# Two Helices Against a Recombinase: Reading an Interface One Replacement at a Time

## The starting design and how it sits

The target is a recombinase family protein from Vagococcus, possibly one domain of it. Recombinases cut and rejoin DNA.

Target sequence: MKVGYTADSVAAISLREVCQEVSLIKPEDNNAAHFLEFIAKNVENEIVAFSLIDLNLQLIQLLPGLRLLHEQGKSLILLEKGVLGEISDEVTTSALYQMAVMEEEIMRSRTMEGIENARKKGLIAGRPKINERVVEKIRSLYASRQKTIREIADICGVSVGTAYKYATQEEKT

The binder is a 64-residue minibinder.

Starting design: MDAREILKGYERYLDLGEEFVKNARKTVKDPEERRRLIKAVPKILIQLFQQFLRRFRRRRRRRR

The two are predicted to dock like this:
């Protein structure tokens, strides 16, 4: 059974010509969660979109649904391929999934850089810059067994979580 | 501002394509599958960039 997904009422007409059911959603509901929900409900069926442009979801929004399709060995069927031409739906789906995973990694990396830069400038509340000498002090105080983690945090001017992290981190010569 | 945001998007999709090609050459052992995947990249990127321009223009017009 073929089931269609679109936020465009005109595309829905074309989808109904080949699909037994078409989910026509509101444009404001066209997001990662609703796309994933649709895929999950219809995992046993053939899932059809009118085109990538009509689907109108960014790669990161597609990723949860694409991951489920990938895990099930299924493809997203495209009615209108445009510039994709003779590229199969299997190849297109595989490439989209791999690109979405890579974009997630790129976004995660850039987010970590932003957090690190703000930490270096002391802009993120509750997350002070940490000096290598401070880390050494935390480990030295912990190794002496004379101070609690909370006391070490107070002495070193760091959060209890930071003190715990570096105090319990194994350091071998 | 609008020109810079468009260039950032273009560069993002070029970077994504470049990383995909590098990964496919390294990890996909079947030469025919590798070729088909790499051949698809420019076409998929064109469609994704067209989608980006459509979404970008709508959001940015409201914030000018």
């Amino acid at each position: 059974m073929k089931v269609g997904y679109t936020a465009d009422s005109v595309a829905a007409i074309s989808l109904r010509e080949v699909c037994q059911e078409v989910s026509l959603i509101k444009p404001e509901d066209n997001n990662a969660a609703h796309f994933l929900e649709f895929i999950a409900k219809n995992v046993e069926n053939e899932i059809v979109a009118f085109s990538l442009i009509d689907l109108n979801l960014q790669l990161i929004q597609l990723l949860p649904g694409l991951r489920l399709l990938h895990e099930q060995g299924k493809s997203l069927i495209l009615l209108e391929k445009g510039v994709l031409g003779e590229i199969s739906d299997e190849v297109t789906t595989s490439a989209l999934y791999q690109m979405a995973v890579m974009e997630e990694e790129i976004m995660r990396s850039r987010t970590m850089e932003g957090i690190e830069n703000a930490r270096k400038k002391g802009l993120i509340a509750g997350r002070p810059k940490i000096n290598e000498r401070v880390v050494e002090k935390i480990r030295s105080l912990y190794a002496s067994r004379q101070k609690t983690i909370r006391e070490i945090a107070d002495i070193c001017g760091v959060s209890v979580g930071t003190a715990y992290k570096y105090a319990t981190q194994e350091e071998k010569t | 501002m609008d020109a810079r945001e468009i260039l950032k998007g273009y560069e993002r999709y070029l970077d994504l394509g470049e990383e995909f090609v590098k990964n496919a050459r390294k990890t996909v052992k079947d030469p025919e599958e590798r070729r088909r995947l790499i051949k698809a990249v420019p076409k998929i990127l064109i469609q994704l960039f067209q989608q980006f321009l459509r979404r970008f223009r709508r959001r940015r017009r409201r914030r000018r």

Two binder helices lie against the target. On helix 1, Leu16 and Phe20 pack on the target helix around Met99 and Met102, while Arg12 and Asp15 form salt bridges with the target's Glu103 and Arg110. Helix 2 runs past the target's loop from Lys81 to Ser88 and on toward Leu52 to Leu59. There Leu37, Ile44 and Leu48 supply nonpolar contacts, and Gln47 and Gln51 hydrogen-bond to the target's backbone.

Structures and changes in binding alike are computed here, not measured. Each design is compared with the parent, the best design so far.

## The helix 1 face and the start of helix 2

The design F20L/R36Y alters both helices. In the parent, Phe20 packs on the target's Ala95, Gln98, Met99 and Met102, and Arg36 packs on its Val91. On this prediction, F20L/R36Y would make binding weaker, and the parent stays. The model settles on no trustworthy placement for the new side chains, so their contacts cannot be read. Leucine is smaller than phenylalanine and not aromatic, which may cost contact with the methionines, but R36Y could equally be responsible.

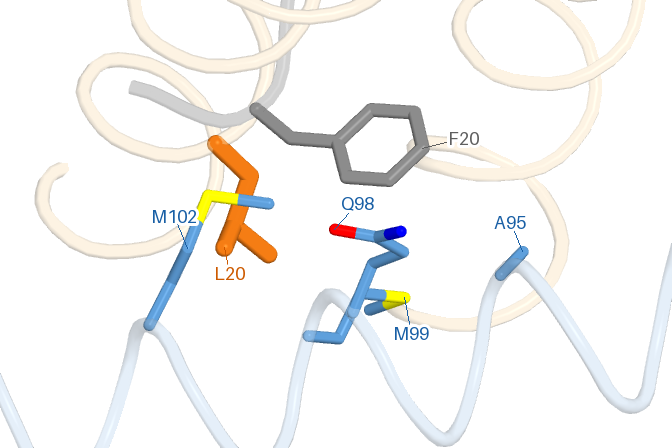
F20L, with the old side chain in gray, the new one in orange and the target's Ala95, Gln98, Met99 and Met102 in blue. The close-ups each come from a single predicted structure, whose polar contacts are dashed; the text counts only contacts that most of the models share.

The next design is D15L/R36E. Asp15, on helix 1, forms a salt bridge with the target's Arg110; Arg36 again packs on Val91. If D15L/R36E is introduced, the predicted verdict for binding is improvement, and this design becomes the parent. Leu15 now packs on the target's Ile106, and Glu36 still touches Val91. A nonpolar side chain suits Ile106, which may outweigh the lost salt bridge, though the two replacements are not separated.

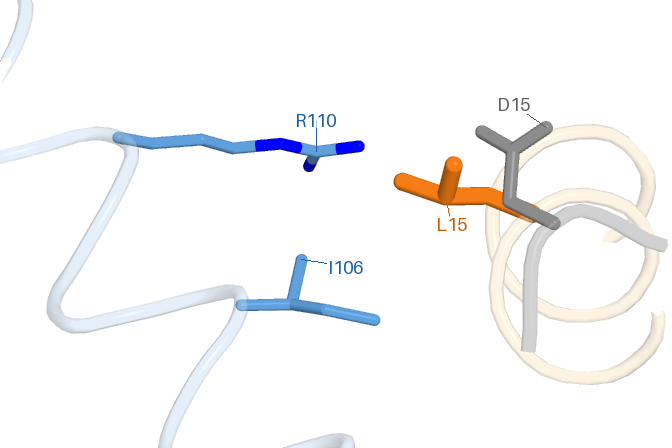
D15L beside the target's Ile106 and Arg110.

## The middle of helix 2

R12N/L37F/K43M/L48W makes four replacements. Arg12 pairs with the target's Glu103, Leu37 packs on Ser94 and Ala95, Lys43 on Val83, Leu84 and Ile87, and Leu48 on Leu59. As a result of R12N/L37F/K43M/L48W, some predicted affinity toward the target is lost, and the parent is kept. The binder shifts in its pose. Asn12 loses the salt bridge, Met43 keeps its neighbors, Phe37 reaches Gln98, Met99 and Met102, and Trp48 spreads over Leu52, Leu59, Leu62 and Leu96. Added contact evidently does not guarantee a better prediction, and the contacts do not show which replacement does the harm.

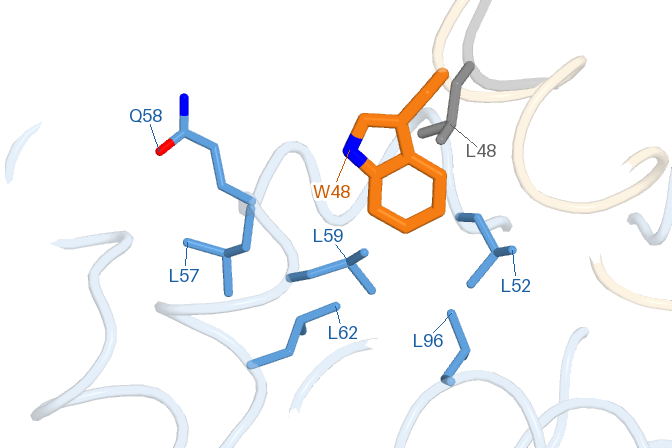
L48W near the target's Leu52, Leu57, Gln58, Leu59, Leu62 and Leu96, with the old binder laid onto the new pose.

L15M/L37S returns to two positions already met. Leu15 packs on the target's Ile106, and Leu37 on Ser94 and Ala95. Predicted binding after L15M/L37S is weaker, so the parent stands. Met15 makes only slight contact with Ile106 and Arg110, and Ser37 just grazes Val91. Serine is small and polar, so it probably fills this nonpolar site poorly, although L15M may contribute.

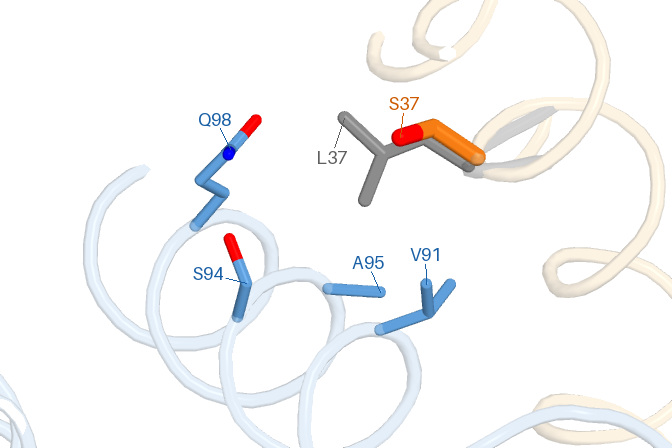
L37S facing the target's Val91, Ser94, Ala95 and Gln98.

L37N/Q47L pairs position 37 with Gln47, which packs on the target's Leu52, Val83 and Leu84 and hydrogen-bonds to the backbone of Lys81. On this prediction, L37N/Q47L would make binding weaker, and the parent is unchanged. Asn37 has only faint contact with Val91 and Gln98. Leu47 keeps the packing and adds Ile53, but cannot make the hydrogen bond. Either loss of suitable chemistry could explain the result.

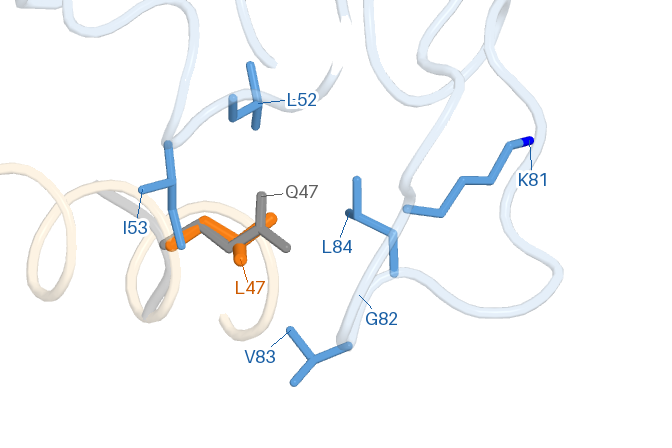
Q47L among the target's Leu52, Ile53, Lys81, Gly82, Val83 and Leu84.

L37F/R55N changes the middle and the far end of helix 2. Leu37 packs on Ser94 and Ala95; Arg55 packs on the target's Asn56 and Gln58 and hydrogen-bonds to Asn56. If L37F/R55N is introduced, the predicted verdict for binding is improvement, and the parent now carries both replacements. Phe37 packs on Ala95, Gln98, Met99 and Met102, while Asn55 retains the hydrogen bond to Asn56. The larger aromatic side chain probably suits this nonpolar stretch, but R55N shares any credit.

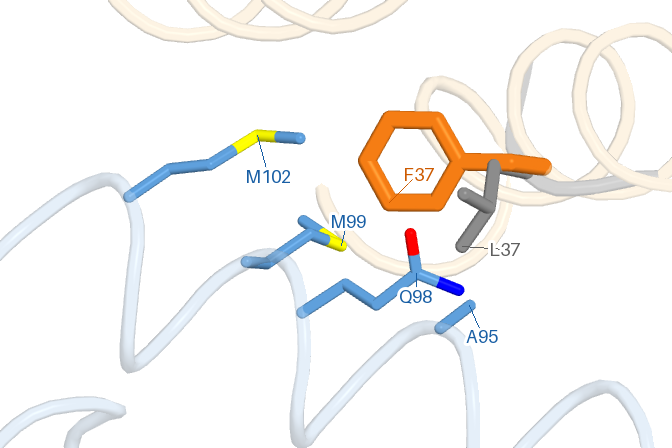
L37F against the target's Ala95, Gln98, Met99 and Met102, with the old binder laid onto the new pose.

N23S/L48D touches both helices. Asn23 packs on the target's Met102 and Leu48 on its Leu59. As a result of N23S/L48D, much predicted affinity toward the target is lost, and the parent remains. No reliable placement emerges for either new residue. A charged aspartate is a poor match for Leu59, which may account for much of the drop, though N23S is not ruled out.

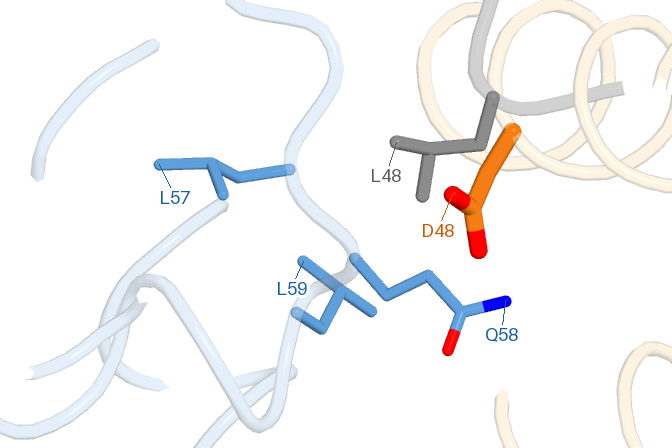
L48D near the target's Leu57, Gln58 and Leu59.

## Charges at the edge and the core of helix 1

E19D/E36R shortens one acid and reverses the charge of another. Glu19 lies only loosely against the target's Ile106; Glu36 packs on Val91. Predicted binding after E19D/E36R is about the same, and the parent is retained. Asp19 packs on Ile106 and gains a salt bridge with Arg110, while Arg36 keeps Val91. The contacts do not explain why this apparent gain earns nothing.

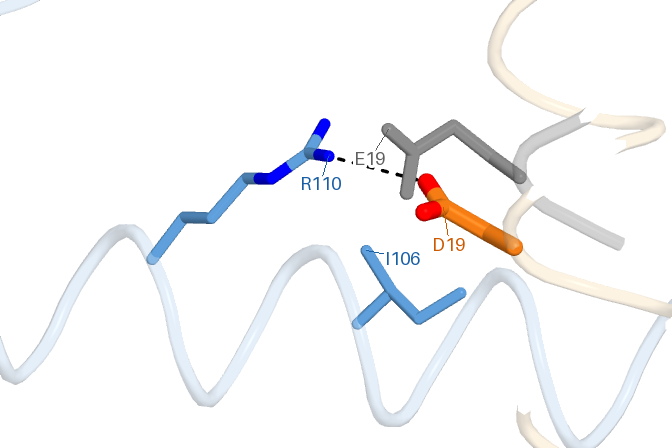
E19D beside the target's Ile106 and Arg110.

K8D/Q47I combines a helix 1 residue that has no lasting contact with the target and Gln47, with its packing on Leu52, Val83 and Leu84 and its hydrogen bond to the Lys81 backbone. On this prediction, K8D/Q47I would make binding weaker, and the parent stays. Asp8 also remains clear of the target. Ile47 packs on the same residues plus Ile53 but gives up the hydrogen bond, the likelier cause because position 8 makes no contact.

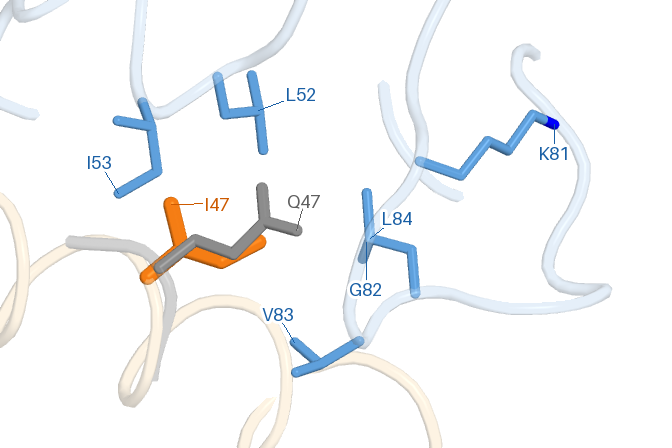
Q47I among the target's Leu52, Ile53, Lys81, Gly82, Val83 and Leu84.

In E19D/F20K, Glu19 again has only loose contact with Ile106, while Phe20 now packs on the target's Leu59, Met99, Met102 and Glu103. If E19D/F20K is introduced, the predicted verdict for binding is severe impairment, and the parent holds. Neither Asp19 nor Lys20 keeps a lasting contact. A positive charge fits poorly among methionines and a leucine, so F20K is the more likely cause.

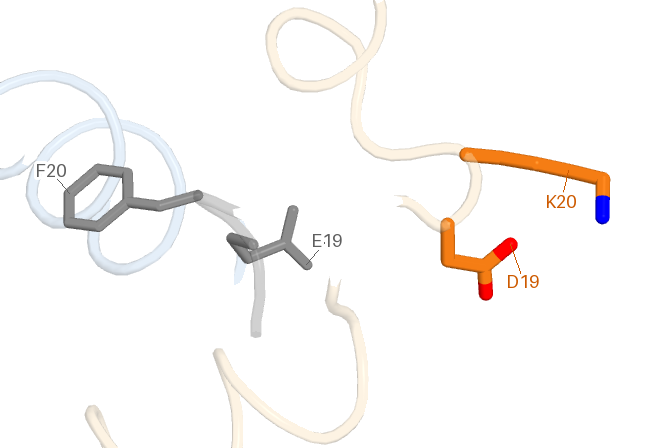
F20K/E19D, with the old binder laid onto the new pose and no target residue close enough to be drawn.

G9R/F20A/N23Y/E32G makes four replacements. Gly9 and Glu32 have no steady contact with the target, Phe20 packs on Leu59, Met99, Met102 and Glu103, and Asn23 packs on Met102. As a result of G9R/F20A/N23Y/E32G, predicted affinity toward the target is gained, and all four pass into the parent. Ala20 keeps Met99 and Met102, Tyr23 packs on Gln98 and Met102 and hydrogen-bonds to Gln98, and Arg9 lies loosely near Gln58. Gly32 touches nothing. Tyrosine offers both an aromatic ring and a polar group, which may compensate for the smaller residue at 20, but the four effects cannot be divided.

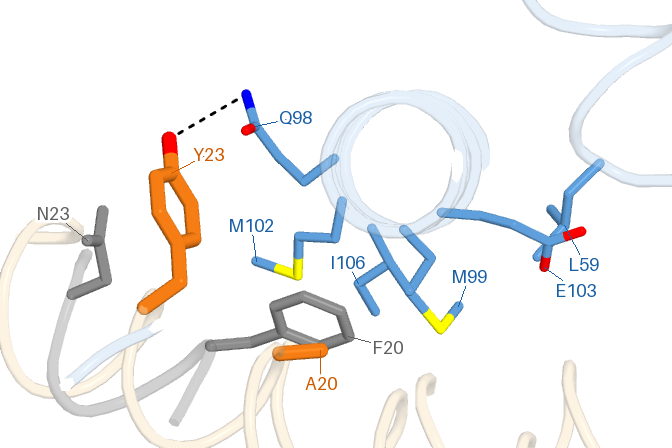
F20A and N23Y with the target's Leu59, Gln98, Met99, Met102, Glu103 and Ile106.

## Helix 2 along the loop and the neighboring helix

K43R/L48W alters two contact residues. Lys43 packs on the target's Val83, Leu84 and Ile87, and Leu48 on its Leu59. Predicted binding after K43R/L48W is far weaker, and the parent stays. Yet Arg43 keeps its packing and adds a hydrogen bond to the Leu84 backbone, while Trp48 touches Leu52, Gln58, Leu59, Leu62 and Leu96 and hydrogen-bonds to the Leu57 backbone. Ile44 loses Leu52 and Thr92. Tryptophan's bulk may disturb its neighbors, but the contact list alone does not account for so large a drop.

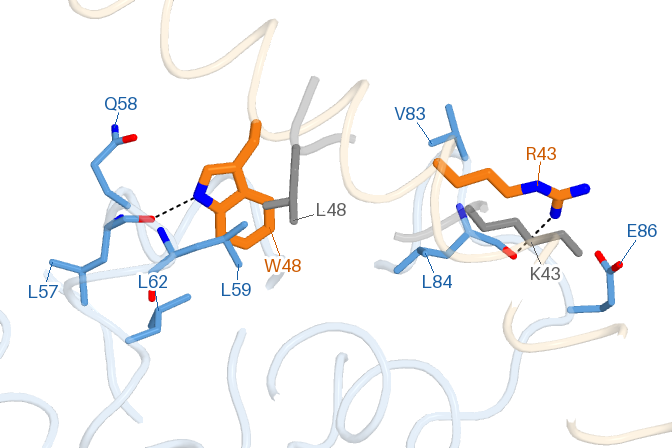
L48W and K43R with the target's Leu57, Gln58, Leu59, Leu62, Val83, Leu84 and Glu86.

L45I/L48M exchanges nonpolar residues for others. Leu45 packs on the target's Met99 and Leu48 on its Leu59. On this prediction, L45I/L48M would make binding no different, and the parent is kept. Ile45 still packs on Met99, and Met48 on Leu59 and Gln58. Similar size and polarity plausibly explain the tie.

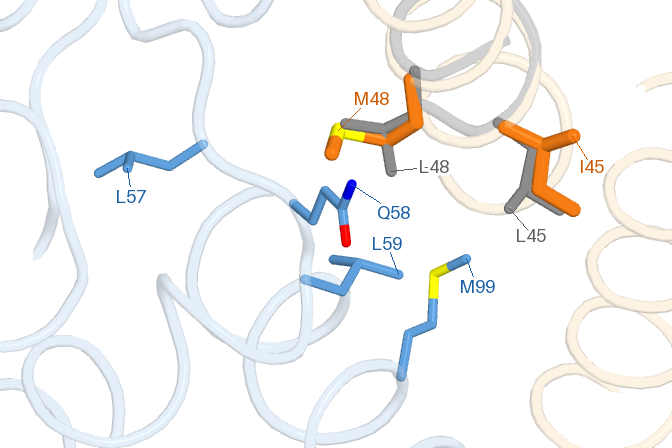
L48M and L45I with the target's Leu57, Gln58, Leu59 and Met99.

L15G/A40L removes one side chain and enlarges another. Leu15 packs on the target's Ile106, and Ala40 on its Ile87. If L15G/A40L is introduced, the predicted verdict for binding is severe impairment, and the parent remains. Gly15 loses its contact, while Leu40 packs widely, on Leu84, Ile87, Val91, Thr92 and Ala95. Glycine has no side chain with which to cover Ile106, a likely cost, but the bulk at 40 may also hurt.

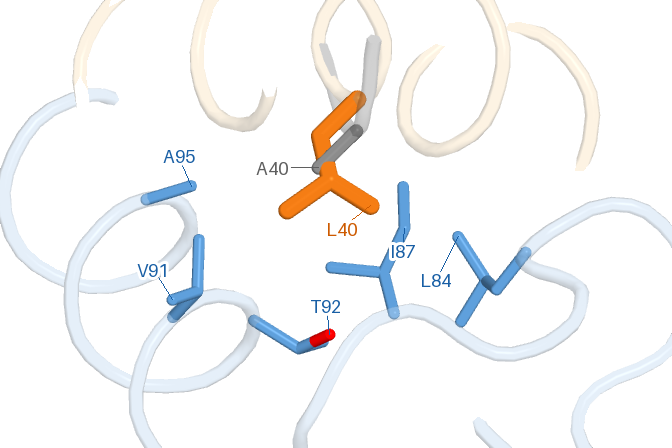
A40L among the target's Leu84, Ile87, Val91, Thr92 and Ala95.

## Both helices together

E19V/Y23L/E36R/I44Y spans the interface. Glu19 lies loosely near the target's Met102. Tyr23 packs on Gln98 and Met102 and hydrogen-bonds to Gln98. Glu36 packs on Ile87 and Val91 and hydrogen-bonds to Ser88, and Ile44 packs on Leu52, Thr92, Ala95, Leu96 and Met99. As a result of E19V/Y23L/E36R/I44Y, much predicted affinity toward the target is lost, and the parent stands. The pose shifts. Val19 packs on Met102, but Leu23 keeps only Gln98, without the hydrogen bond, Arg36 just brushes Glu86 and Ile87, and Tyr44 loses Thr92, Ala95 and Met99. Swapping polar for nonpolar groups, and the reverse, probably breaks matched contacts, though no single replacement can be blamed.

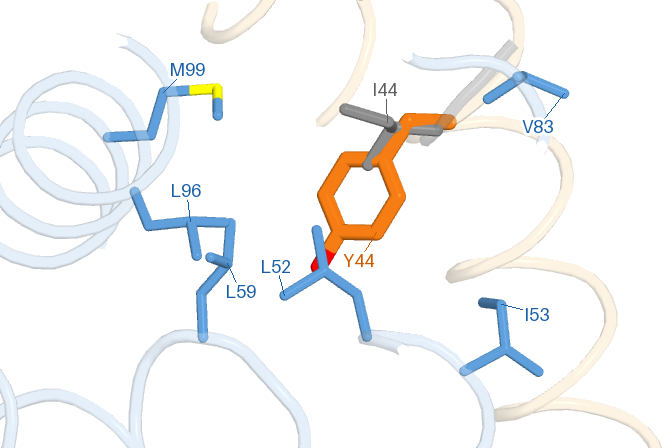
I44Y near the target's Leu52, Ile53, Leu59, Val83, Leu96 and Met99, with the old binder laid onto the new pose.

R9S/F37D/A40D/Q51W also makes four replacements. Arg9 is loosely near the target's Gln58, Phe37 packs on Ser94, Ala95 and Gln98, Ala40 on Ile87, and Gln51 packs on Asn56 and hydrogen-bonds to the Leu52 backbone. Predicted binding after R9S/F37D/A40D/Q51W is far weaker, and the parent is unchanged. The new side chains cannot be placed with confidence. Negative charges at two nonpolar contacts are a plausible cause, but R9S and Q51W cloud the reading.

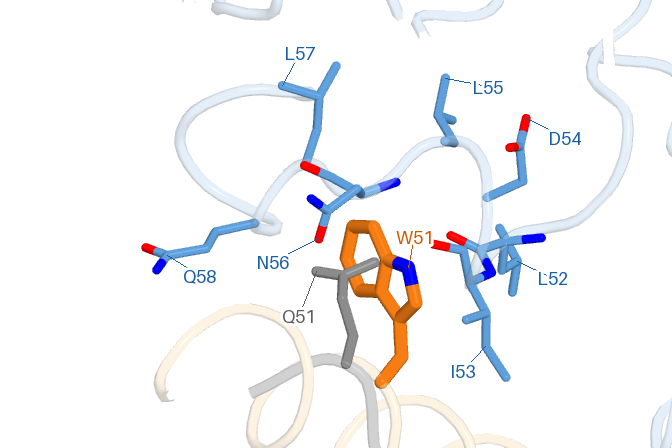
Q51W near the target's Leu52, Ile53, Asp54, Leu55, Asn56, Leu57 and Gln58, laid onto the earlier design's pose.

A20I/A40V enlarges two alanines. Ala20 packs on the target's Met99 and Met102, and Ala40 on its Ile87. On this prediction, A20I/A40V would make binding much weaker, and the parent stays. Both new residues keep those contacts, but Glu36 loses Ile87, Val91 and the hydrogen bond to the Ser88 backbone. Extra bulk may push neighbors out of place, with the share of each replacement unknown.

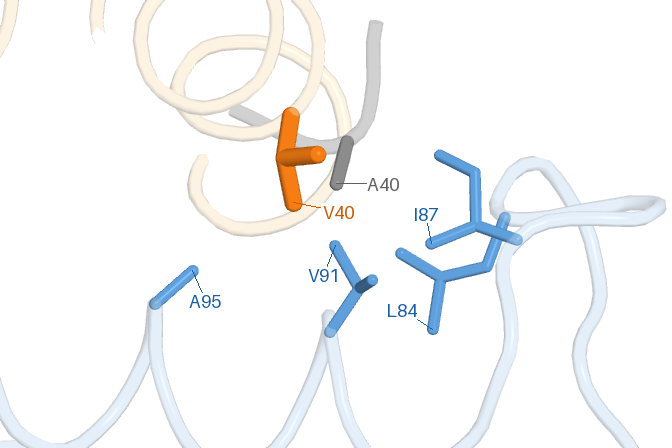
A40V near the target's Leu84, Ile87, Val91 and Ala95.

F37H/L45F changes two helix 2 contacts. Phe37 packs on the target's Ser94, Ala95 and Gln98, and Leu45 on its Met99. If F37H/L45F is introduced, the predicted verdict for binding is severe impairment, and the parent is retained. His37 packs on Val91, Ser94 and Ala95 and hydrogen-bonds to Ser94, while Phe45 has only a slight hold on Met99. Tyr23 also loses its hydrogen bond to Gln98. Histidine is more polar than phenylalanine and may suit this site less well, but L45F is not excluded.

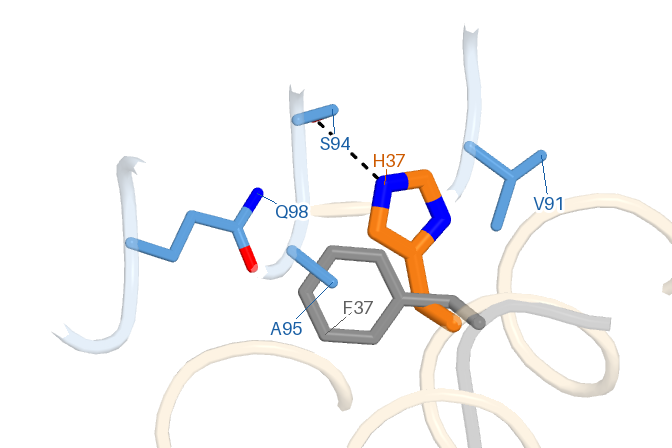
F37H facing the target's Val91, Ser94, Ala95 and Gln98.

## The best design

The best design carries D15L, R36E, L37F, R55N, G9R, F20A, N23Y and E32G, and is predicted to bind far more strongly than the starting design.

Final design: MDAREILKRYERYLLLGEEAVKYARKTVKDPGERREFIKAVPKILIQLFQQFLRNFRRRRRRRR

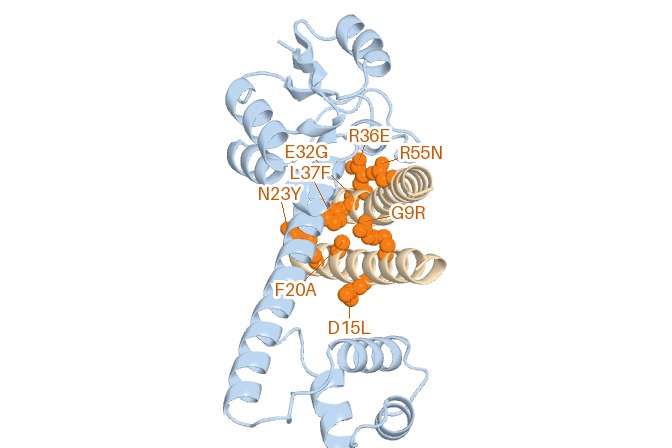
The whole final complex, with the target in pale blue, the binder in pale orange and the side chains that differ from the start as orange spheres.

## What this target wants from a binder

The predictions favor a nonpolar helix 2 core. Position 37 does best with phenylalanine; serine, asparagine, aspartate and histidine all appear in weaker designs. Position 48 favors leucine, tolerates methionine, and fares badly in designs with tryptophan or aspartate. Isoleucine at 44 faces a broad nonpolar patch, and the one design replacing it does much worse.

Polar side chains matter where they meet the target's backbone. Glutamine at 47 is favored over leucine and isoleucine, which pack well but lose the hydrogen bond to Lys81. Glutamine at 51 has a similar role, though its only test is crowded with other changes.

On helix 1, leucine at 15 suits Ile106, and tyrosine at 23 suits Gln98 and Met102. Alanine at 20 works alongside that tyrosine, whereas lysine there looks harmful. Small size also seems to matter at 40, where every larger residue tried falls in a much weaker design. Charge at 36 remains unsettled: glutamate is in the best design, yet arginine ties in one pairing. Arg12 now lies near the target's Arg110, a like-charge pair that may merit attention.

Above all, the predictions favor matched chemistry over sheer contact, and they advise against buried charge and added bulk. Most replacements were made in company, so these lessons are leanings, not proofs.